The target is a NIPSNAP domain-containing protein from a Rhodobiaceae bacterium.

Target sequence: MVKYLLGFITIAFFGISNLNAAPLHSYYCFSTTQPQEVVASMDSWLTSEAAKGLPTVRLWSMALNGELPETHCVVFENTDEDGFESMLQIFSSTEGQEFLSNFGEITVDGLEGAGTPIVSYGDSDFSKNNALMLFNVSVRNPKAYVRLWSELMQSSNIAGSATLFADTFTGVDRRTHYIAIAGPSLAAVRTSVSEILESPEGREFLKKTVKVRKLISVNLMYHIKSWN

Starting minibinder sequence: PKVKFYFEDNPFMRELLEFIMDDEDDDFDDDDDDYRRYMDRLRRFLKRLFRRVRGRLSGRELRSLRLRAWRMLNALFGMSEREFRRFFNR

Predicted structure:
Amino acid sequence: MVKYLLGFITIAFFGISNLNAAPLHSYYCFSTTQPQEVVASMDSWLTSEAAKGLPTVRLWSMALNGELPETHCVVFENTDEDGFESMLQIFSSTEGQEFLSNFGEITVDGLEGAGTPIVSYGDSDFSKNNALMLFNVSVRNPKAYVRLWSELMQSSNIAGSATLFADTFTGVDRRTHYIAIAGPSLAAVRTSVSEILESPEGREFLKKTVKVRKLISVNLMYHIKSWN
Amino acid sequence: PKVKFYFEDNPFMRELLEFIMDDEDDDFDDDDDDYRRYMDRLRRFLKRLFRRVRGRLSGRELRSLRLRAWRMLNALFGMSEREFRRFFNR
Repeated sequence: MVKYLLGFITIAFFGISNLNAAPLHSYYCFSTTQPQEVVASMDSWLTSEAAKGLPTVRLWSMALNGELPETHCVVFENTDEDGFESMLQIFSSTEGQEFLSNFGEITVDGLEGAGTPIVSYGDSDFSKNNALMLFNVSVRNPKAYVRLWSELMQSSNIAGSATLFADTFTGVDRRTHYIAIAGPSLAAVRTSVSEILESPEGREFLKKTVKVRKLISVNLMYHIKSWN
Repeated sequence: PKVKFYFEDNPFMRELLEFIMDDEDDDFDDDDDDYRRYMDRLRRFLKRLFRRVRGRLSGRELRSLRLRAWRMLNALFGMSEREFRRFFNR
């Protein structure tokens, strides 16, 4: 009873002004044989007056992604659902539609969806931490997984960042969650992951998560450019 | 280390997250009574939280808050939007 009463008072005092949903990171993956033209097209659009109001946009290469045909992904780091809808309106403009038409001439659409970041650790400066390992997981017991993963990260040291996402609008087959681990090089990220998982805490994490999740795949991505 | 939970950006969502994560019984079988009892407690708690704010929020704000609650339950329990509607409206 006391816990609920304190929660009521807290919500009444602060909750009205901060009712936006958690960030929604939409991702749009595609294949291209003209990556330099993709960058140039995005530069032109995302620095234009018509594109003002878009969230942070990041372009990633898919360096190692198995049998998937996509070579790149664009991520829009929307602040919430209203921000996502504002983005759609910006793209509905004449200039936005022209960009999409020209972009479609040099790309083939692939995976698309949107994830919700749940918990993160470290520094997400991707100009510095440009190598990313993406762990795609199918999680049976997400509450347990989030707890165990968070505890593992709290006991770990990594050179860059780690973020656990729920795949809210699922664009990847069988994936319910994904983990993005970024660092200054592939070697640094692999060393961080190995040291974490080979630690006593990491071994316990692996043991406890055997029935909690299934690892689907691990991808390697590299940051190309961000627009703010 | 700098750990950030994204659902803790407002007091309503912080209380909900704290309620969910405070129970350390994470080992649910698919058809056991423990899971059902836990989900009943969660449903009642969520409804109490909404009752406390209903008179202070517009219809749009309440719909937005329901969406955020669903996204948390999807992230932590795999609950689809349809399952959440049934859960919340029971």

All structures and binding changes described here came from computation, and none was observed in an experiment.

The first mutant, E24D/R56E, left predicted affinity about where it started. It shortened an acidic side chain in a binder loop and reversed a charge in helix 2. Neither the starting design nor the mutant could be placed reliably on the target, so there were no contacts to interpret, and the swaps were not kept.

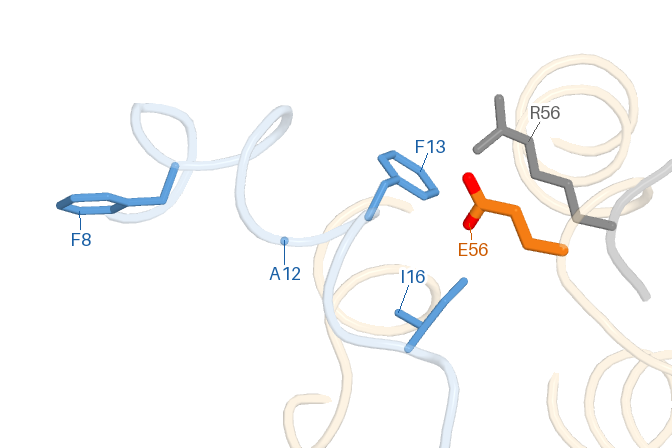
R56E near target Phe8, Ala12, Phe13 and Ile16, with the old side chain in gray, the new one in orange and the target's residues in blue. Only one of the repeated predictions is pictured each time, with dashes for its possible hydrogen bonds; a bond that most other predictions lack is treated as absent in the text.

R71N was predicted to weaken binding relative to the starting design. The swap replaced a long, positively charged side chain in helix 3 with a short, neutral amide. With the placement uncertain both before and after, the loss could not be traced to any contact. The binder kept Arg71.

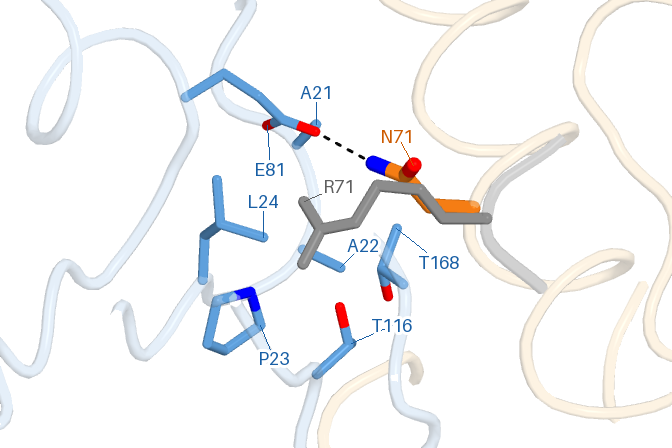
R71N with target Ala21, Ala22, Pro23, Leu24, Glu81, Thr116 and Thr168.

Y6L/M21W also scored below the starting design. It removed an aromatic ring from the binder's N-terminal loop and added a bulky one to helix 1. Again no dependable binding arrangement emerged, and either swap could have been responsible.

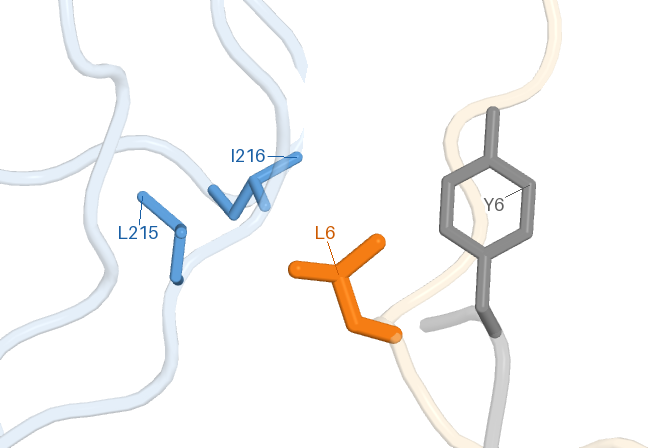
Y6L near target Leu215 and Ile216, with the old binder laid onto the new pose.

With E24P/R56E, predicted affinity rose, and this mutant became the best design so far. The binder now had a defined position on the target, although neither its Pro24 nor its Glu56 made a consistent contact. The only difference from E24D/R56E was proline in place of aspartate, so position 24 accounted for the gap between the two. Proline may have helped by restricting the loop's backbone or by removing a negative charge from a very acidic stretch. R56E was carried along without ever being tested alone.

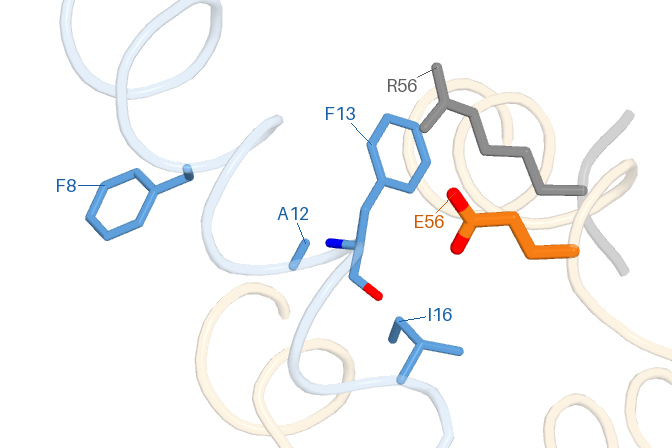
R56E with target Phe8, Ala12, Phe13 and Ile16.

L65Y/F77V was expected to be a weaker binder than the E24P/R56E design. In helix 3 of the binder, Leu65 had grazed target Leu19, and Phe77 had rested against target Lys143. The mutant no longer settled into a reliable position. Valine may have been too short to cover the lysine's hydrocarbon stem, or tyrosine too large beside Leu19, but the two effects were not separated.

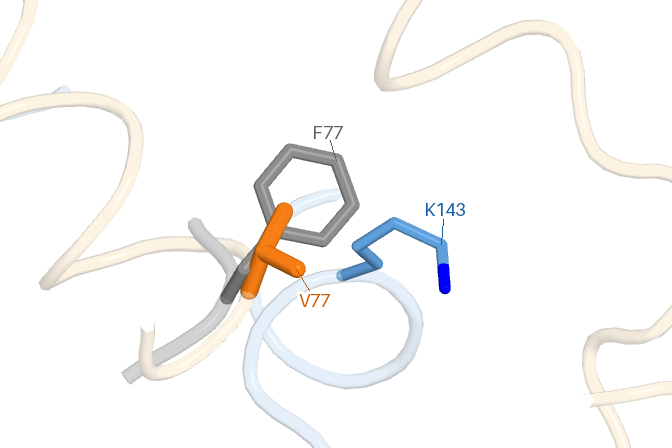
F77V beside target Lys143.

Predicted affinity fell sharply with F28P/R52Y, and the binder's placement became uncertain. Its loop residue Phe28 had only brushed target Asn141, while Arg52 in helix 2 had no regular partner on the target. Such slender contacts did not explain so large a loss, which may instead have reflected a change in the binder's own shape.

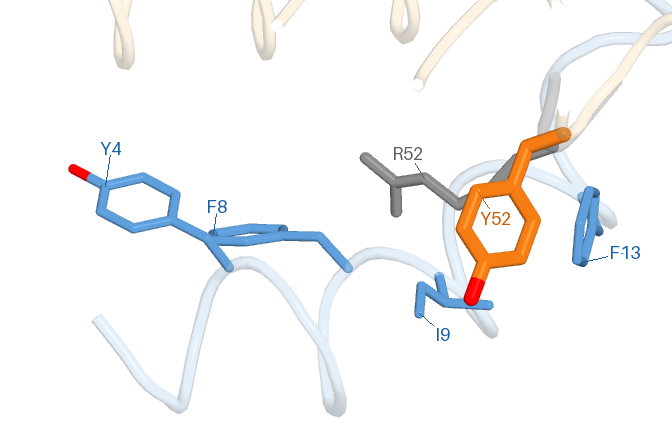
R52Y near target Tyr4, Phe8, Ile9 and Phe13, with the mutant laid onto the earlier design's pose.

F5A/F28M was predicted to weaken binding. Binder Phe5 had packed against target Val119, Phe28 had made only its glancing contact with target Asn141, and after the swaps no clear placement remained. Cutting Phe5 back to a methyl group plausibly gave up useful hydrophobic burial. However, both mutants that replaced Phe28 fared worse, so that position could not be excluded as the cause.

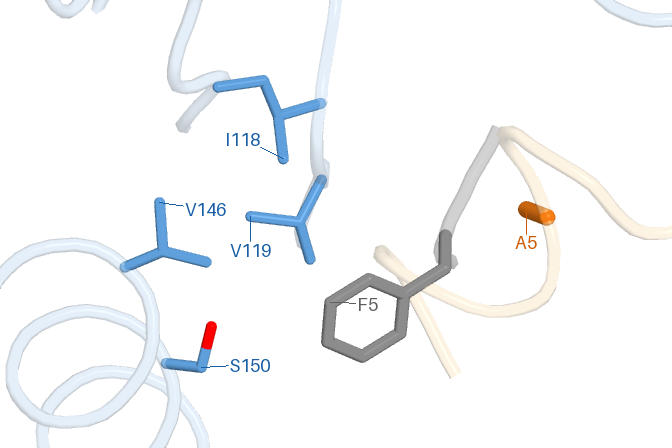
F5A near target Ile118, Val119, Val146 and Ser150, with the mutant laid onto the earlier design's pose.

D27G/R68Y scored above the best design so far and took its place. In helix 3, binder Arg68 had hydrogen-bonded to the backbone of target Leu19 and packed against Leu19 and Ala22. Tyr68 instead lay against target Ala21 and Ala22, small nonpolar residues that suit a flat ring. In the binder's loop, Gly27 gave up the faint contact that Asp27 had made with target Asn141.

The binder's N-terminal segment also shifted. Its Val3, Phe5 and Phe7 gained packing against target Met153, Ser150 and Ile118, respectively, while hydrogen bonds from its Lys2 to target Gly122 and its Tyr6 to target Ser120 disappeared. The added packing may have outweighed those bonds, though neither swap could be credited alone.

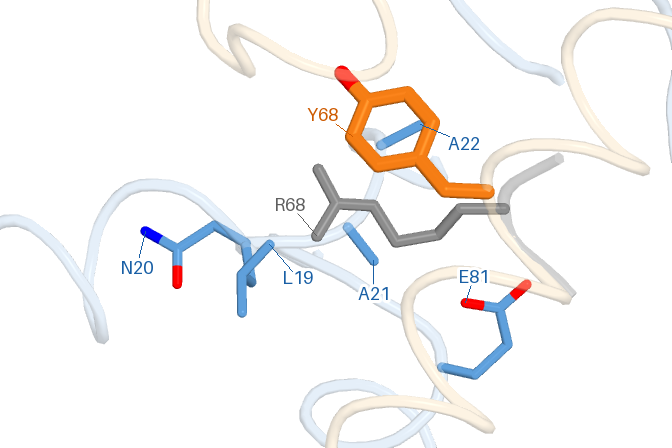
R68Y with target Leu19, Asn20, Ala21, Ala22 and Glu81.

S64R raised predicted affinity further and was carried forward. Binder Ser64, in helix 3, had only just reached target Asp82, whereas arginine formed a salt bridge with it. Binder Tyr68 gained a hydrogen bond and packing with target Asp80, and binder Phe7 gained packing with target Ala22. In exchange, binder Arg63 lost its own salt bridge to Asp82, and binder Leu57 came away from target Leu19. A long, positive side chain evidently suited the acidic patch from Asp80 to Asp82, perhaps partly by seating Tyr68 more closely.

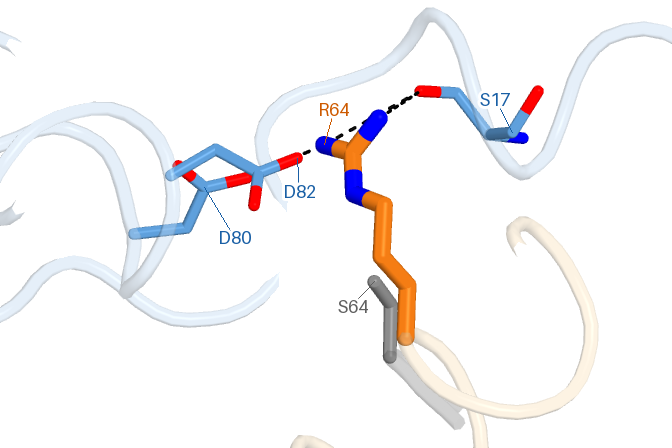
S64R with target Ser17, Asp80 and Asp82.

P24V/D25M was expected to be a much weaker binder than the design carrying S64R. In the binder's loop, Pro24 had lightly touched target Arg147 and Asp25 had done the same with target Lys143, while both replacements merely skimmed Lys143. Farther away, the hydrogen bonds to target Gly122 and Ser120 returned, but binder Val3 lost its packing on target Met153 and Gln154, and binder Arg71 its packing on target Thr168. The result fitted a role for proline in shaping the loop, although removing a negative charge near two basic target residues could also have mattered.

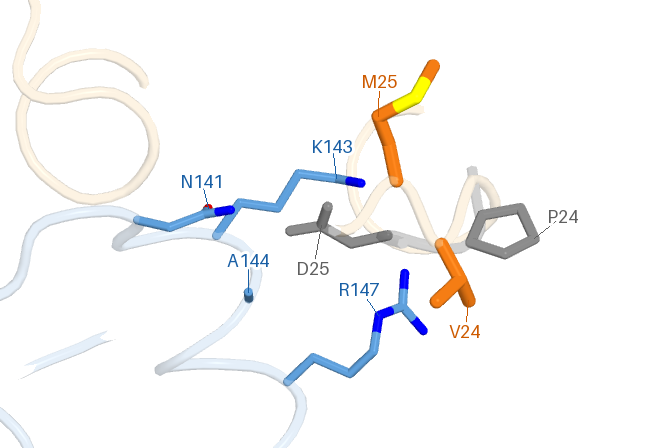
P24V/D25M with target Asn141, Lys143, Ala144 and Arg147.

Predicted affinity dropped with Y68R/L76F, both in helix 3. The restored binder Arg68 formed a salt bridge with target Glu81, hydrogen-bonded to the backbone of Asn20 and packed along Asn20 to Ala22, but it lacked tyrosine's contacts with Asp80. Binder Phe76 kept leucine's backbone hydrogen bond to target Lys143 and its packing on Val146, and added packing on Ile118 and Lys143. Despite these local gains, binder Val3 slipped off target Met153 and binder Arg71 off target Thr168. The outcome agreed with a preference for tyrosine at 68, but the larger side chain at 76 might equally have displaced the binder.

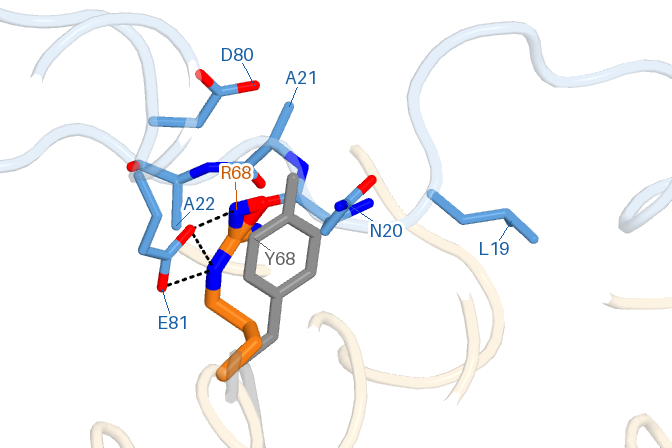
Y68R with target Leu19, Asn20, Ala21, Ala22, Asp80 and Glu81.

A75E was predicted to weaken binding severely. Binder Ala75, in helix 3, had packed against target Ile118 while its backbone hydrogen-bonded to target His177. With glutamate there, the binder could no longer be positioned with any certainty. The likeliest reading was that this close, hydrophobic spot had room for a methyl group but not for a longer, charged side chain that would have to shed its water.

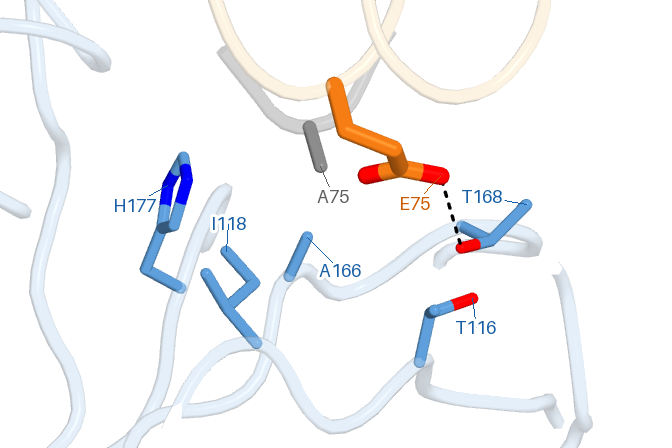
A75E with target Thr116, Ile118, Ala166, Thr168 and His177.

M21A scored far below the best design so far. Binder Met21, in helix 1, had packed against target Arg147, whereas alanine made only a marginal contact with target Lys143. Binder Lys2 regained its backbone bond to target Gly122, but Val3 lost target Met153 and Tyr68 lost its hold on target Asp80. Methionine's long, flexible chain probably covered the nonpolar part of Arg147 and helped steady the wider interface. Tryptophan at this position had also accompanied a decline, though together with Y6L.

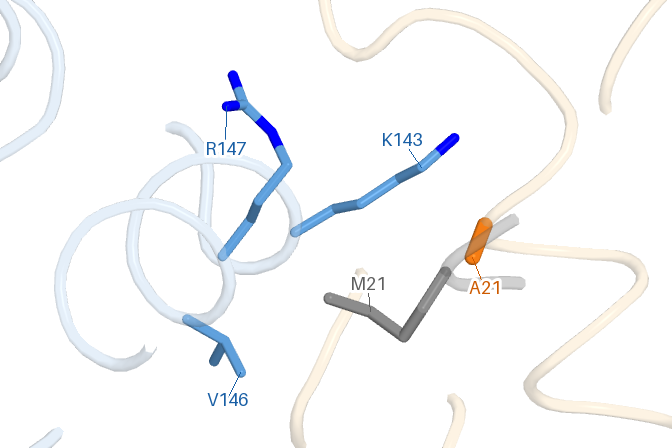
M21A with target Lys143, Val146 and Arg147.

P11M brought another large fall in predicted affinity. Binder Pro11, near the start of helix 1, had made no lasting contact with the target. Methionine packed against target Ile11, and binder Glu15 picked up target Phe8, but binder Tyr68 parted from target Asp80 and binder Arg71 from target Thr168. Proline often favors the start of a helix, so replacing it may have altered the binder's geometry at a cost that the new packing could not repay.

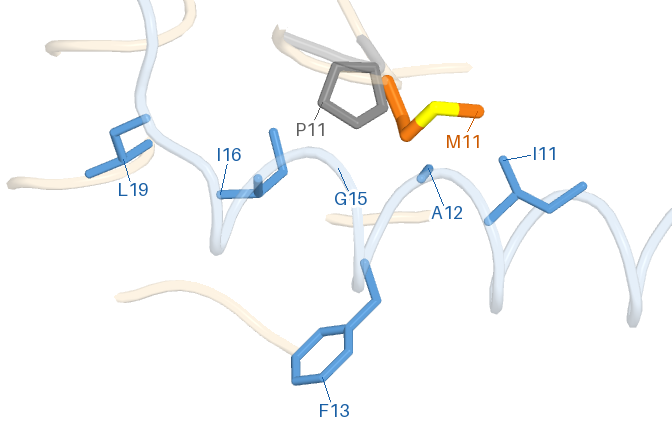
P11M with target Ile11, Ala12, Phe13, Gly15, Ile16 and Leu19.

V53I left predicted affinity essentially unchanged. Binder Val53, in helix 2, had packed against target Phe13, while the slightly larger isoleucine held no persistent contact. Elsewhere, binder Asn10 gained a hydrogen bond to the backbone of target Asn20, and binder Phe12 and Leu57 packed against target Leu19. These changes appeared to balance out, and Val53 stayed.

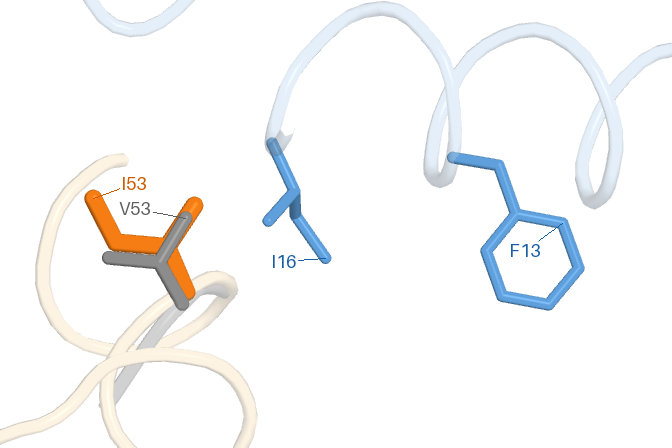
V53I with target Phe13 and Ile16.

P1N was predicted to strengthen binding, and the swap was kept. Proline at the binder's N-terminus had found no stable partner, whereas asparagine hydrogen-bonded to target Gln154 and packed against it. Binder Pro11 also gained packing on target Gly15. Amide side chains can both donate and accept hydrogen bonds, so the pairing with Gln154 plausibly secured the free end of the chain.

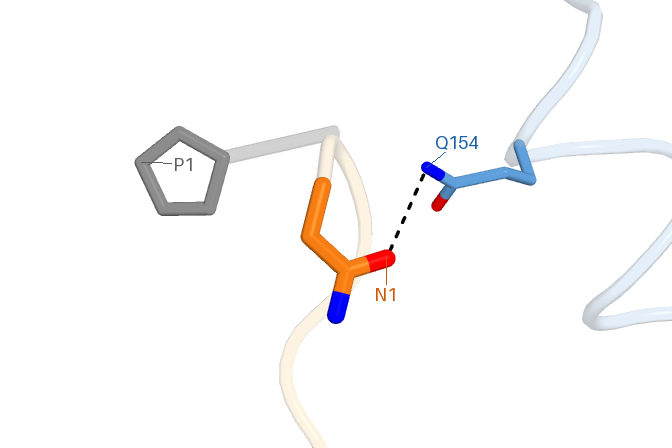
P1N beside target Gln154.

The best design overall combined P1N/E24P/D27G/R56E/S64R/R68Y. It was expected to be a far stronger binder than the starting design and, unlike it, had a confidently modelled interface.

Final minibinder sequence: NKVKFYFEDNPFMRELLEFIMDDPDDGFDDDDDDYRRYMDRLRRFLKRLFRRVRGELSGRELRRLRLYAWRMLNALFGMSEREFRRFFNR

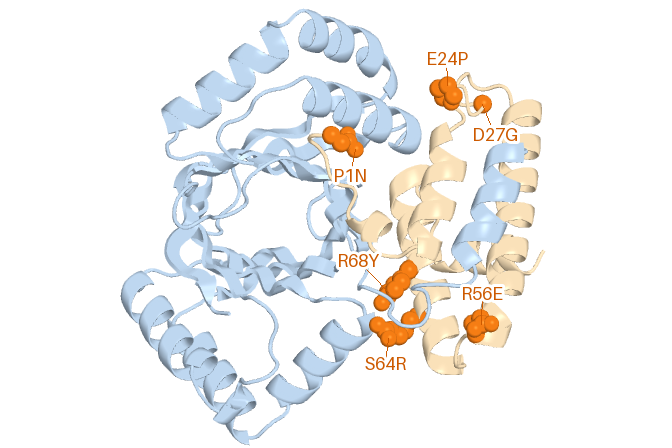
The whole final complex, with the target in pale blue, the binder in pale orange and the side chains that differ from the start as orange spheres.

The predictions favored a binder whose N-terminal segment ran along target Thr116 to Tyr121, with backbone hydrogen bonds from binder Lys4 and Tyr6 to target Ser120 and Ile118. Hydrophobic or aromatic side chains at binder positions 3, 5, 6 and 7 covered that strand, with Val3 and Phe5 also reaching the adjacent target helix. An amide at position 1 suited target Gln154.

In helix 3, the favored binder residues were arginine at 64 for target Asp80 and Asp82, tyrosine at 68 for Ala21, Ala22 and Asp80, and arginine at 71, which formed a salt bridge with Glu81 and hydrogen bonds to Thr116 and the backbone of Ala22 and Pro23. Position 75 called for a small, nonpolar side chain against target Ile118. Around target Lys143, Val146 and Arg147, binder Met21, Leu76 and Phe77 supplied packing, and Asp26 a complementary charge. Prolines at binder positions 11 and 24 were favored despite touching the target little, probably for the shape they imposed.

The clearest swaps to avoid were glutamate at 75, alanine at 21, methionine at 11 and asparagine at 71. Changes to binder Phe5, Phe28 and Phe77 also looked risky, though they were tested only in pairs. New local contacts did not raise predicted affinity in mutants that also pulled binder Val3, Tyr68 or Arg71 away from their target partners.